The target is a DnaB-like helicase N-terminal domain-containing protein from Acinetobacter baumannii.

Target sequence: MNYLHSVPTEQGVLVSLLSLADGVDQYIQRLSRDYFSGKHQIIFDAIKAIHDRGEQIDFILVWDEIKKNPLNLHHIDEQYMLTLNAEAPTLISTLEQHIEKLHRLMVRRK

Starting minibinder: SSLVDTLESFVRRVVRRSSGSNSDGTRRVFRRVFKLLLRLLKRKGLSPEARRRLYPLAEEVRRRMR

A model of the two together, with the target as the first chain:
Amino acid sequence: MNYLHSVPTEQGVLVSLLSLADGVDQYIQRLSRDYFSGKHQIIFDAIKAIHDRGEQIDFILVWDEIKKNPLNLHHIDEQYMLTLNAEAPTLISTLEQHIEKLHRLMVRRK
Amino acid sequence: SSLVDTLESFVRRVVRRSSGSNSDGTRRVFRRVFKLLLRLLKRKGLSPEARRRLYPLAEEVRRRMR
Repeated sequence: MNYLHSVPTEQGVLVSLLSLADGVDQYIQRLSRDYFSGKHQIIFDAIKAIHDRGEQIDFILVWDEIKKNPLNLHHIDEQYMLTLNAEAPTLISTLEQHIEKLHRLMVRRK
Repeated sequence: SSLVDTLESFVRRVVRRSSGSNSDGTRRVFRRVFKLLLRLLKRKGLSPEARRRLYPLAEEVRRRMR
């Protein structure tokens, strides 16, 4: 039963990271790829790589980063990225609470 | 397919789903798409063909997000 990820929570955290103009560093430092499942790990890895280079995180840069490894394209496409960016609810006002939820789920999986 | 093709298809799907009426949720989707379209239109190296397709799409989305 509880070998679980919360897909909606993972989506909301990722889209919140894409939407933040400032202050994203504090949240990225608290996350790791283990908080996410499947294609969401690919998205987080791209966000982390852009952030670690000191670049501003945005949709176009994230998609360009994902495409650098063609093997990623077996798992994620432009349609998923657009749907995530356009339709997933942002969690900015409750982002810390949702990161804590992902942390608890990650701990339970171990 | 290209990002332009995918964006055009995405906008058409949102329009069909709304059945001609725009809820607050649908307007939020169009606002997020509009932000992305503006970022694409500002990219250096954007082909003239992509600009010709993206500009009218951005104008359509702008009308619908209000």

All structures and outcomes here reflect how a prediction model sees the interface, and none is a laboratory measurement.

## Step 1: F10Y and R43K

Phe10, on the binder's first helix, packs against the target's Thr83, Ala86 and Glu87. Arg43, in a binder loop, touches target Ile60 and forms a salt bridge with Asp64.

The double mutant ranks better and becomes the parent sequence. Tyr10 gives up Thr83 but adds a hydrogen bond to Glu87. Lys43 only grazes Ile60, which binder Arg39 now contacts. The new hydroxyl may help, but neither mutation can be credited alone.

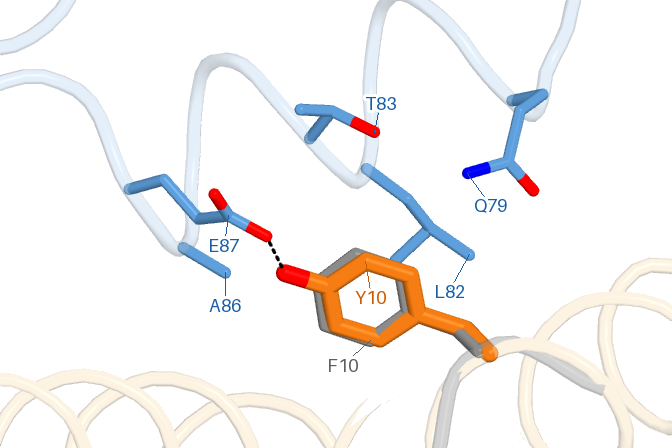
F10Y beside target Thr83, Ala86 and Glu87, with the old side chain gray, the new one orange and target residues blue. Throughout, dashed lines are the polar contacts of just the one model drawn; only those that persist from model to model count as bonds in the text.

## Step 2: L36V

Leu36, on the binder's second helix, rests against the target's hydrophobic Phe59 and Ile60.

The predicted effect is positive, and the mutation stays. Val36 touches only Phe59, while binder Lys43 gains a salt bridge to target Asp64 and binder Thr6 loses its hydrogen bond to target Glu78. A shorter side chain may let the helix settle more comfortably.

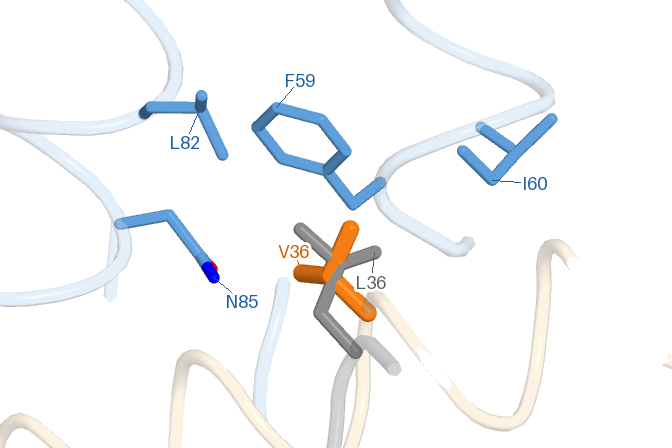
L36V with target Phe59 and Ile60.

## Step 3: T6K and R32Y

Binder Thr6 lies against target Glu78, Gln79 and Leu82. Arg32, on the second helix, touches target Ala86 and hydrogen-bonds to the backbone of Asn85 and Ala88.

This variant ranks far worse, with no reliable placement on the target. Losing the arginine's bonds could explain it, though the long lysine might also fit badly.

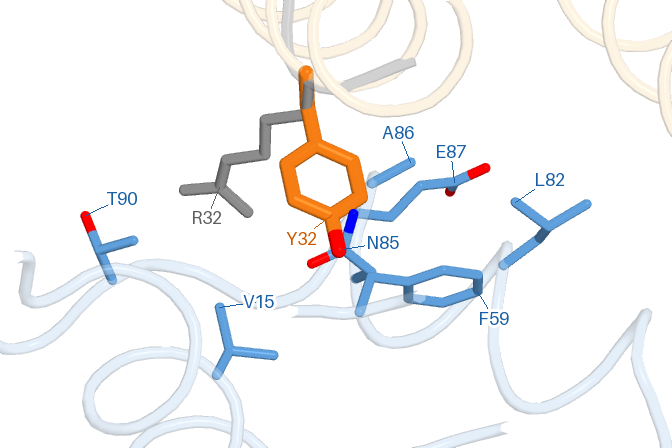
R32Y overlaid on the parent's pose, near target Asn85 and Ala86.

## Step 4: K35H

Lys35 sits on the binder's second helix and has no lasting contact with the target.

The predicted effect is about neutral, so the parent sequence is unchanged. His35 also stays clear of the target, which probably explains the tolerance. Nearby, binder Arg28 gains hydrogen bonds to the target backbone at Ala86 and Ala88, while binder Arg32 trades Ala88 for target Ser19.

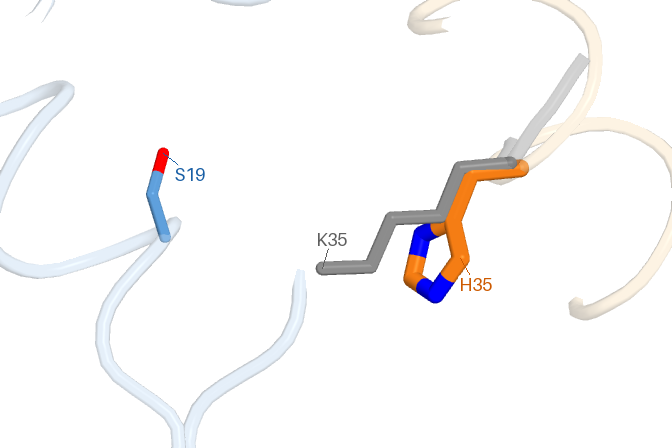
K35H with target Ser19.

## Step 5: R39F

The binder's Arg39 lies across target Asp58 and Ile60, forming a salt bridge with the aspartate.

The mutant is a much poorer predicted binder. Phe39 still touches Asp58, but the salt bridge and Ile60 contact are gone, and new hydrogen bonds from binder Leu3 and Thr6 to target Glu78 do not compensate. An uncharged ring is probably a poor partner for a carboxylate.

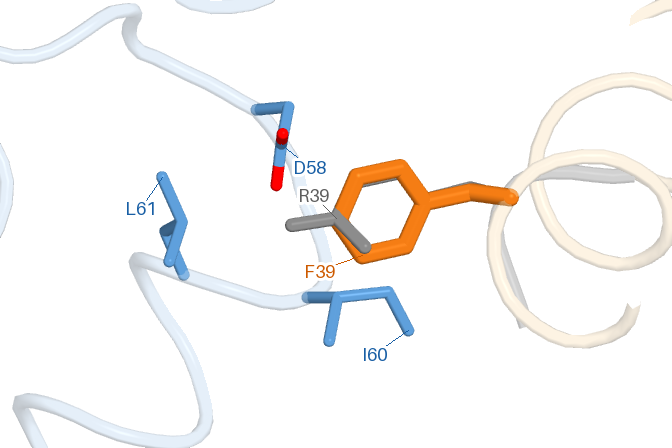
R39F with target Asp58 and Ile60.

## Step 6: R32Y

This time binder Arg32, which bonds to the target backbone at Asn85 and Ala88, is replaced alone.

The design ranks far worse and has no dependable pose, so R32Y is enough to reproduce the outcome of step 3. Arginine can donate hydrogen bonds to several backbone carbonyls at once, which tyrosine's single hydroxyl likely cannot match.

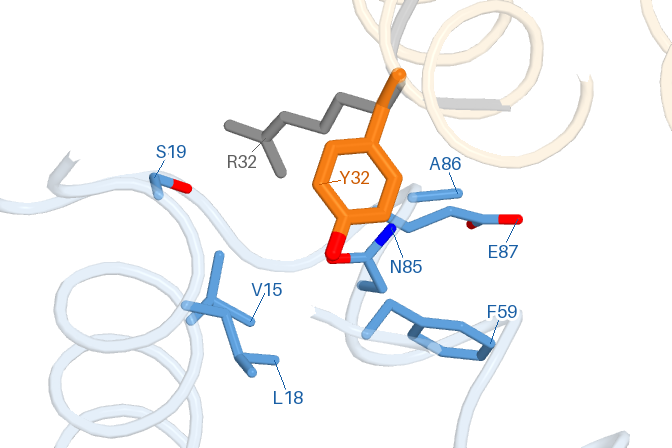
R32Y overlaid on the parent's pose, beside target Ser19, Asn85 and Ala86.

## Step 7: L7F and R13D

On the binder's first helix, Leu7 packs against target Leu82, and Arg13 just brushes target Gln79.

The predicted effect is strongly negative, and the binding position becomes uncertain. Phenylalanine may crowd Leu82, or aspartate may be repelled by this acidic face of the target. The pair cannot distinguish these explanations.

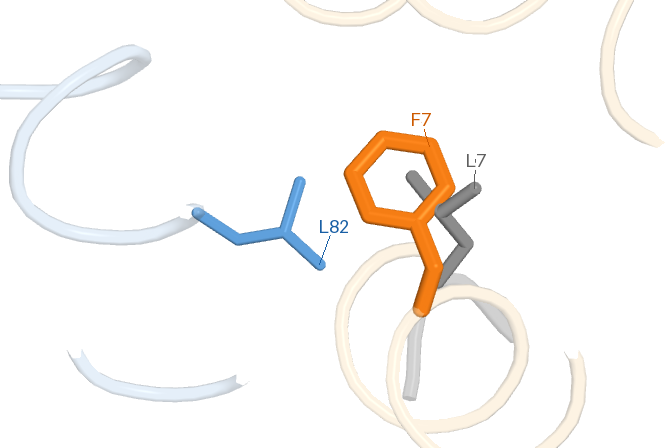
L7F overlaid on the parent's pose, next to target Leu82.

## Step 8: L3Y

Near the start of the binder's first helix, Leu3 nestles among target Phe59, Glu78 and Leu82.

Tyrosine makes this a far poorer predicted binder, with no trustworthy pose. Its rigid ring and polar tip may not fit the largely hydrophobic space that leucine fills.

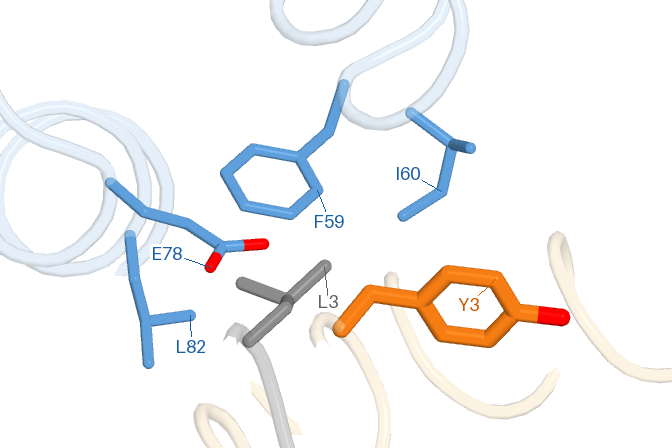
L3Y among target Phe59, Glu78 and Leu82.

## Step 9: L7G

This mutation removes the side chain of binder Leu7, whose only target partner is Leu82.

It ranks far worse, and the complex is no longer predicted with confidence. Glycine offers no hydrophobic packing and tends to destabilize helices, so either effect could be responsible.

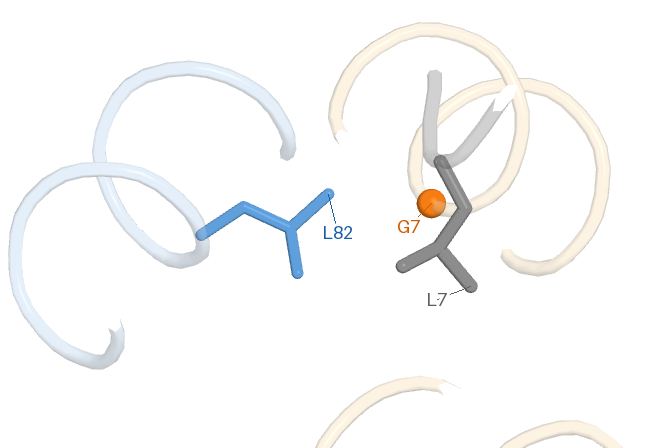
L7G overlaid on the parent's pose, by target Leu82.

## Step 10: T6A

Binder Thr6 packs against target Glu78, Gln79 and Leu82 without hydrogen-bonding to them.

The alanine version is a better predicted binder and becomes the parent sequence. Ala6 keeps the Glu78 contact and adds a backbone hydrogen bond to Gln79. Meanwhile, binder Tyr10 stops packing on target Glu87, and binder Arg32 loses its bond to target Ala88. Alanine is small and favors helices, which may help the first helix sit snugly.

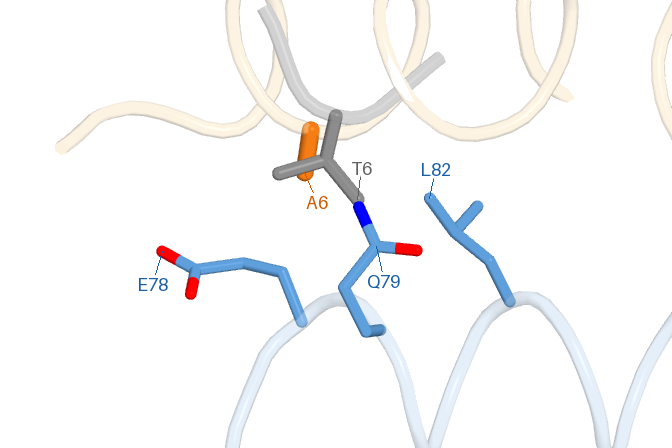
T6A with target Glu78, Gln79 and Leu82.

## Step 11: L7I and R13P

In the current parent, binder Leu7 still contacts target Leu82, and binder Arg13 hydrogen-bonds to target Gln79.

Together these mutations rank worse. Ile7 keeps Leu82, but Pro13 has no stable target contact. Among other shifts, binder Arg17 loses its salt bridge to target Glu87 and binder Tyr10 leaves Leu82. Proline may distort the helix, although isoleucine could share the blame.

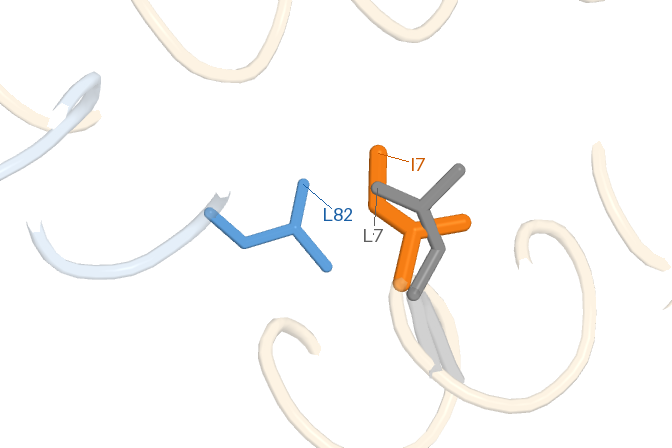
L7I against target Leu82.

## Step 12: R28N and R39H

Both arginines lie on the binder's second helix. Arg28 bonds to the target backbone at Ala88, while Arg39 pairs with target Asp58 and touches Ile60.

The predicted effect is large and negative. Asn28 loses hold of the target, and His39 retains only Ile60. As in step 5, losing the Asp58 salt bridge is a likely cause, but the change at position 28 may contribute.

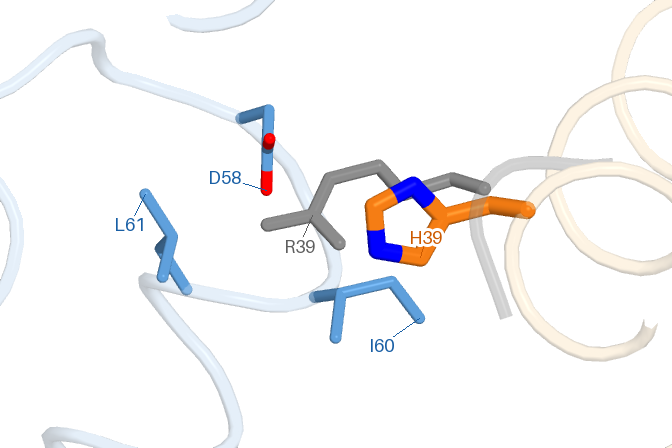
R39H with target Asp58 and Ile60.

## Step 13: R32Q

Binder Arg32 now hydrogen-bonds to target Ser19 and the Asn85 backbone, and it packs against Ala86.

With glutamine, the design ranks far worse and finds no convincing pose. Glutamine can donate hydrogen bonds, so polarity alone seems insufficient without arginine's reach or charge.

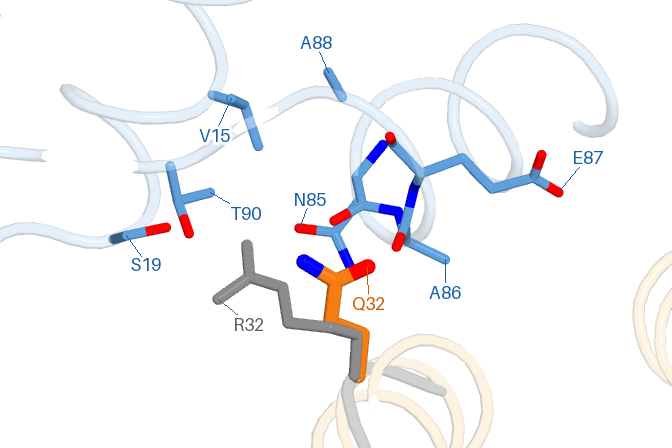
R32Q overlaid on the parent's pose, near target Ser19, Asn85 and Ala86.

## Step 14: R39E and L40M

The binder's Arg39 and Leu40 both touch target Ile60, and Arg39 also makes the Asp58 salt bridge.

The result is a much poorer predicted binder whose placement is unresolved. Glutamate would put a negative charge beside Asp58, probably causing repulsion. The methionine's own effect is unknown.

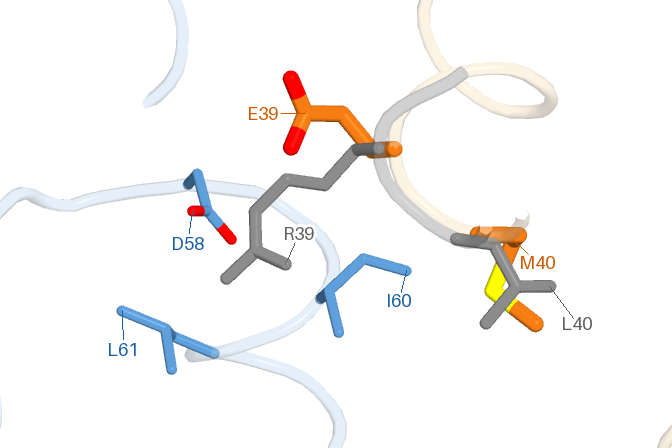
R39E and L40M overlaid on the parent's pose, beside target Asp58 and Ile60.

## Step 15: V36Y

Binder Val36 makes its only target contact with Phe59.

The mutant ranks far worse, without a reliable pose. Since valine outranks leucine here and tyrosine is bulkier than either, space is probably tight.

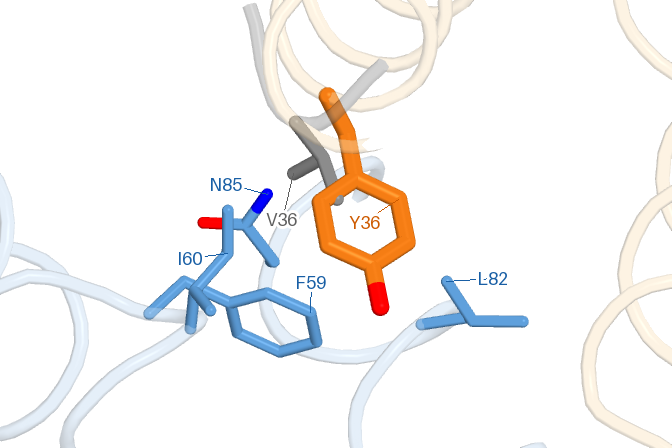
V36Y with target Phe59 and Ile60.

## Step 16: R32L

Leucine replaces the binder arginine that links target Ser19, Asn85 and Ala86.

The predicted effect is strongly negative. The binder adopts a different pose, with Leu32 against target Leu82 and Thr83. Leucine's side chain cannot hydrogen-bond, which supports the idea that Arg32's bonds fix the binder's orientation.

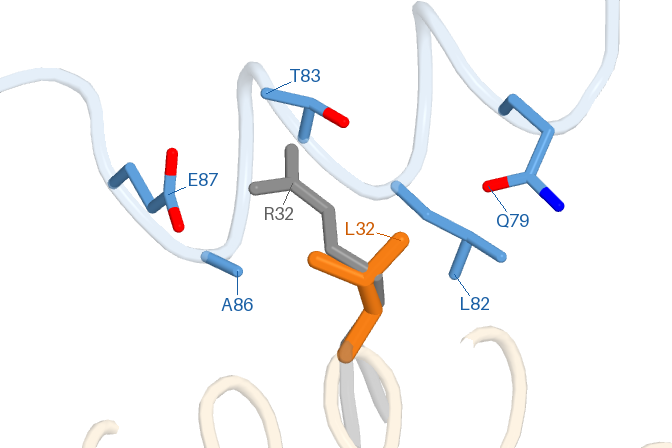
R32L with the old binder overlaid on the new pose, near target Leu82, Thr83 and Ala86.

## What this target wants

The best design comes from step 10 and carries T6A, F10Y, L36V and R43K. It ranks far better than the start, with a confidently predicted interface.

Final minibinder: SSLVDALESYVRRVVRRSSGSNSDGTRRVFRRVFKVLLRLLKKKGLSPEARRRLYPLAEEVRRRMR

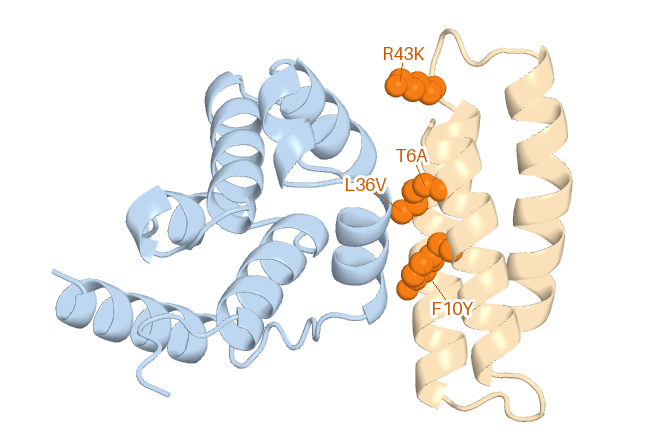
The final complex, with the target pale blue, the binder pale orange and side chains that differ from the start as orange spheres.

The predictions favor compact hydrophobic side chains over the target's Phe59, Ile60 and Leu82, supplied by the binder's Leu3, Leu7, Val36 and Leu40. Smaller residues are preferred at two binder positions: alanine over threonine at 6, and valine over leucine at 36.

Around that core, they favor positive charges and hydrogen-bond donors. The clearest cases are binder Arg32, reaching target Ser19 and the Asn85 backbone, and binder Arg39, pairing with target Asp58. With less direct evidence, the binder's Tyr10 and Arg17 engage target Glu87, while its Arg13, Arg28 and Lys43 reach target Gln79, Ala88 and Asp64, respectively.

The predictions argue against replacing binder Arg32 or Arg39, putting tyrosine at position 3 or 36, or putting glycine at 7. Proline within the first helix and acidic residues facing the target also look unfavorable, though they appear only in paired mutations.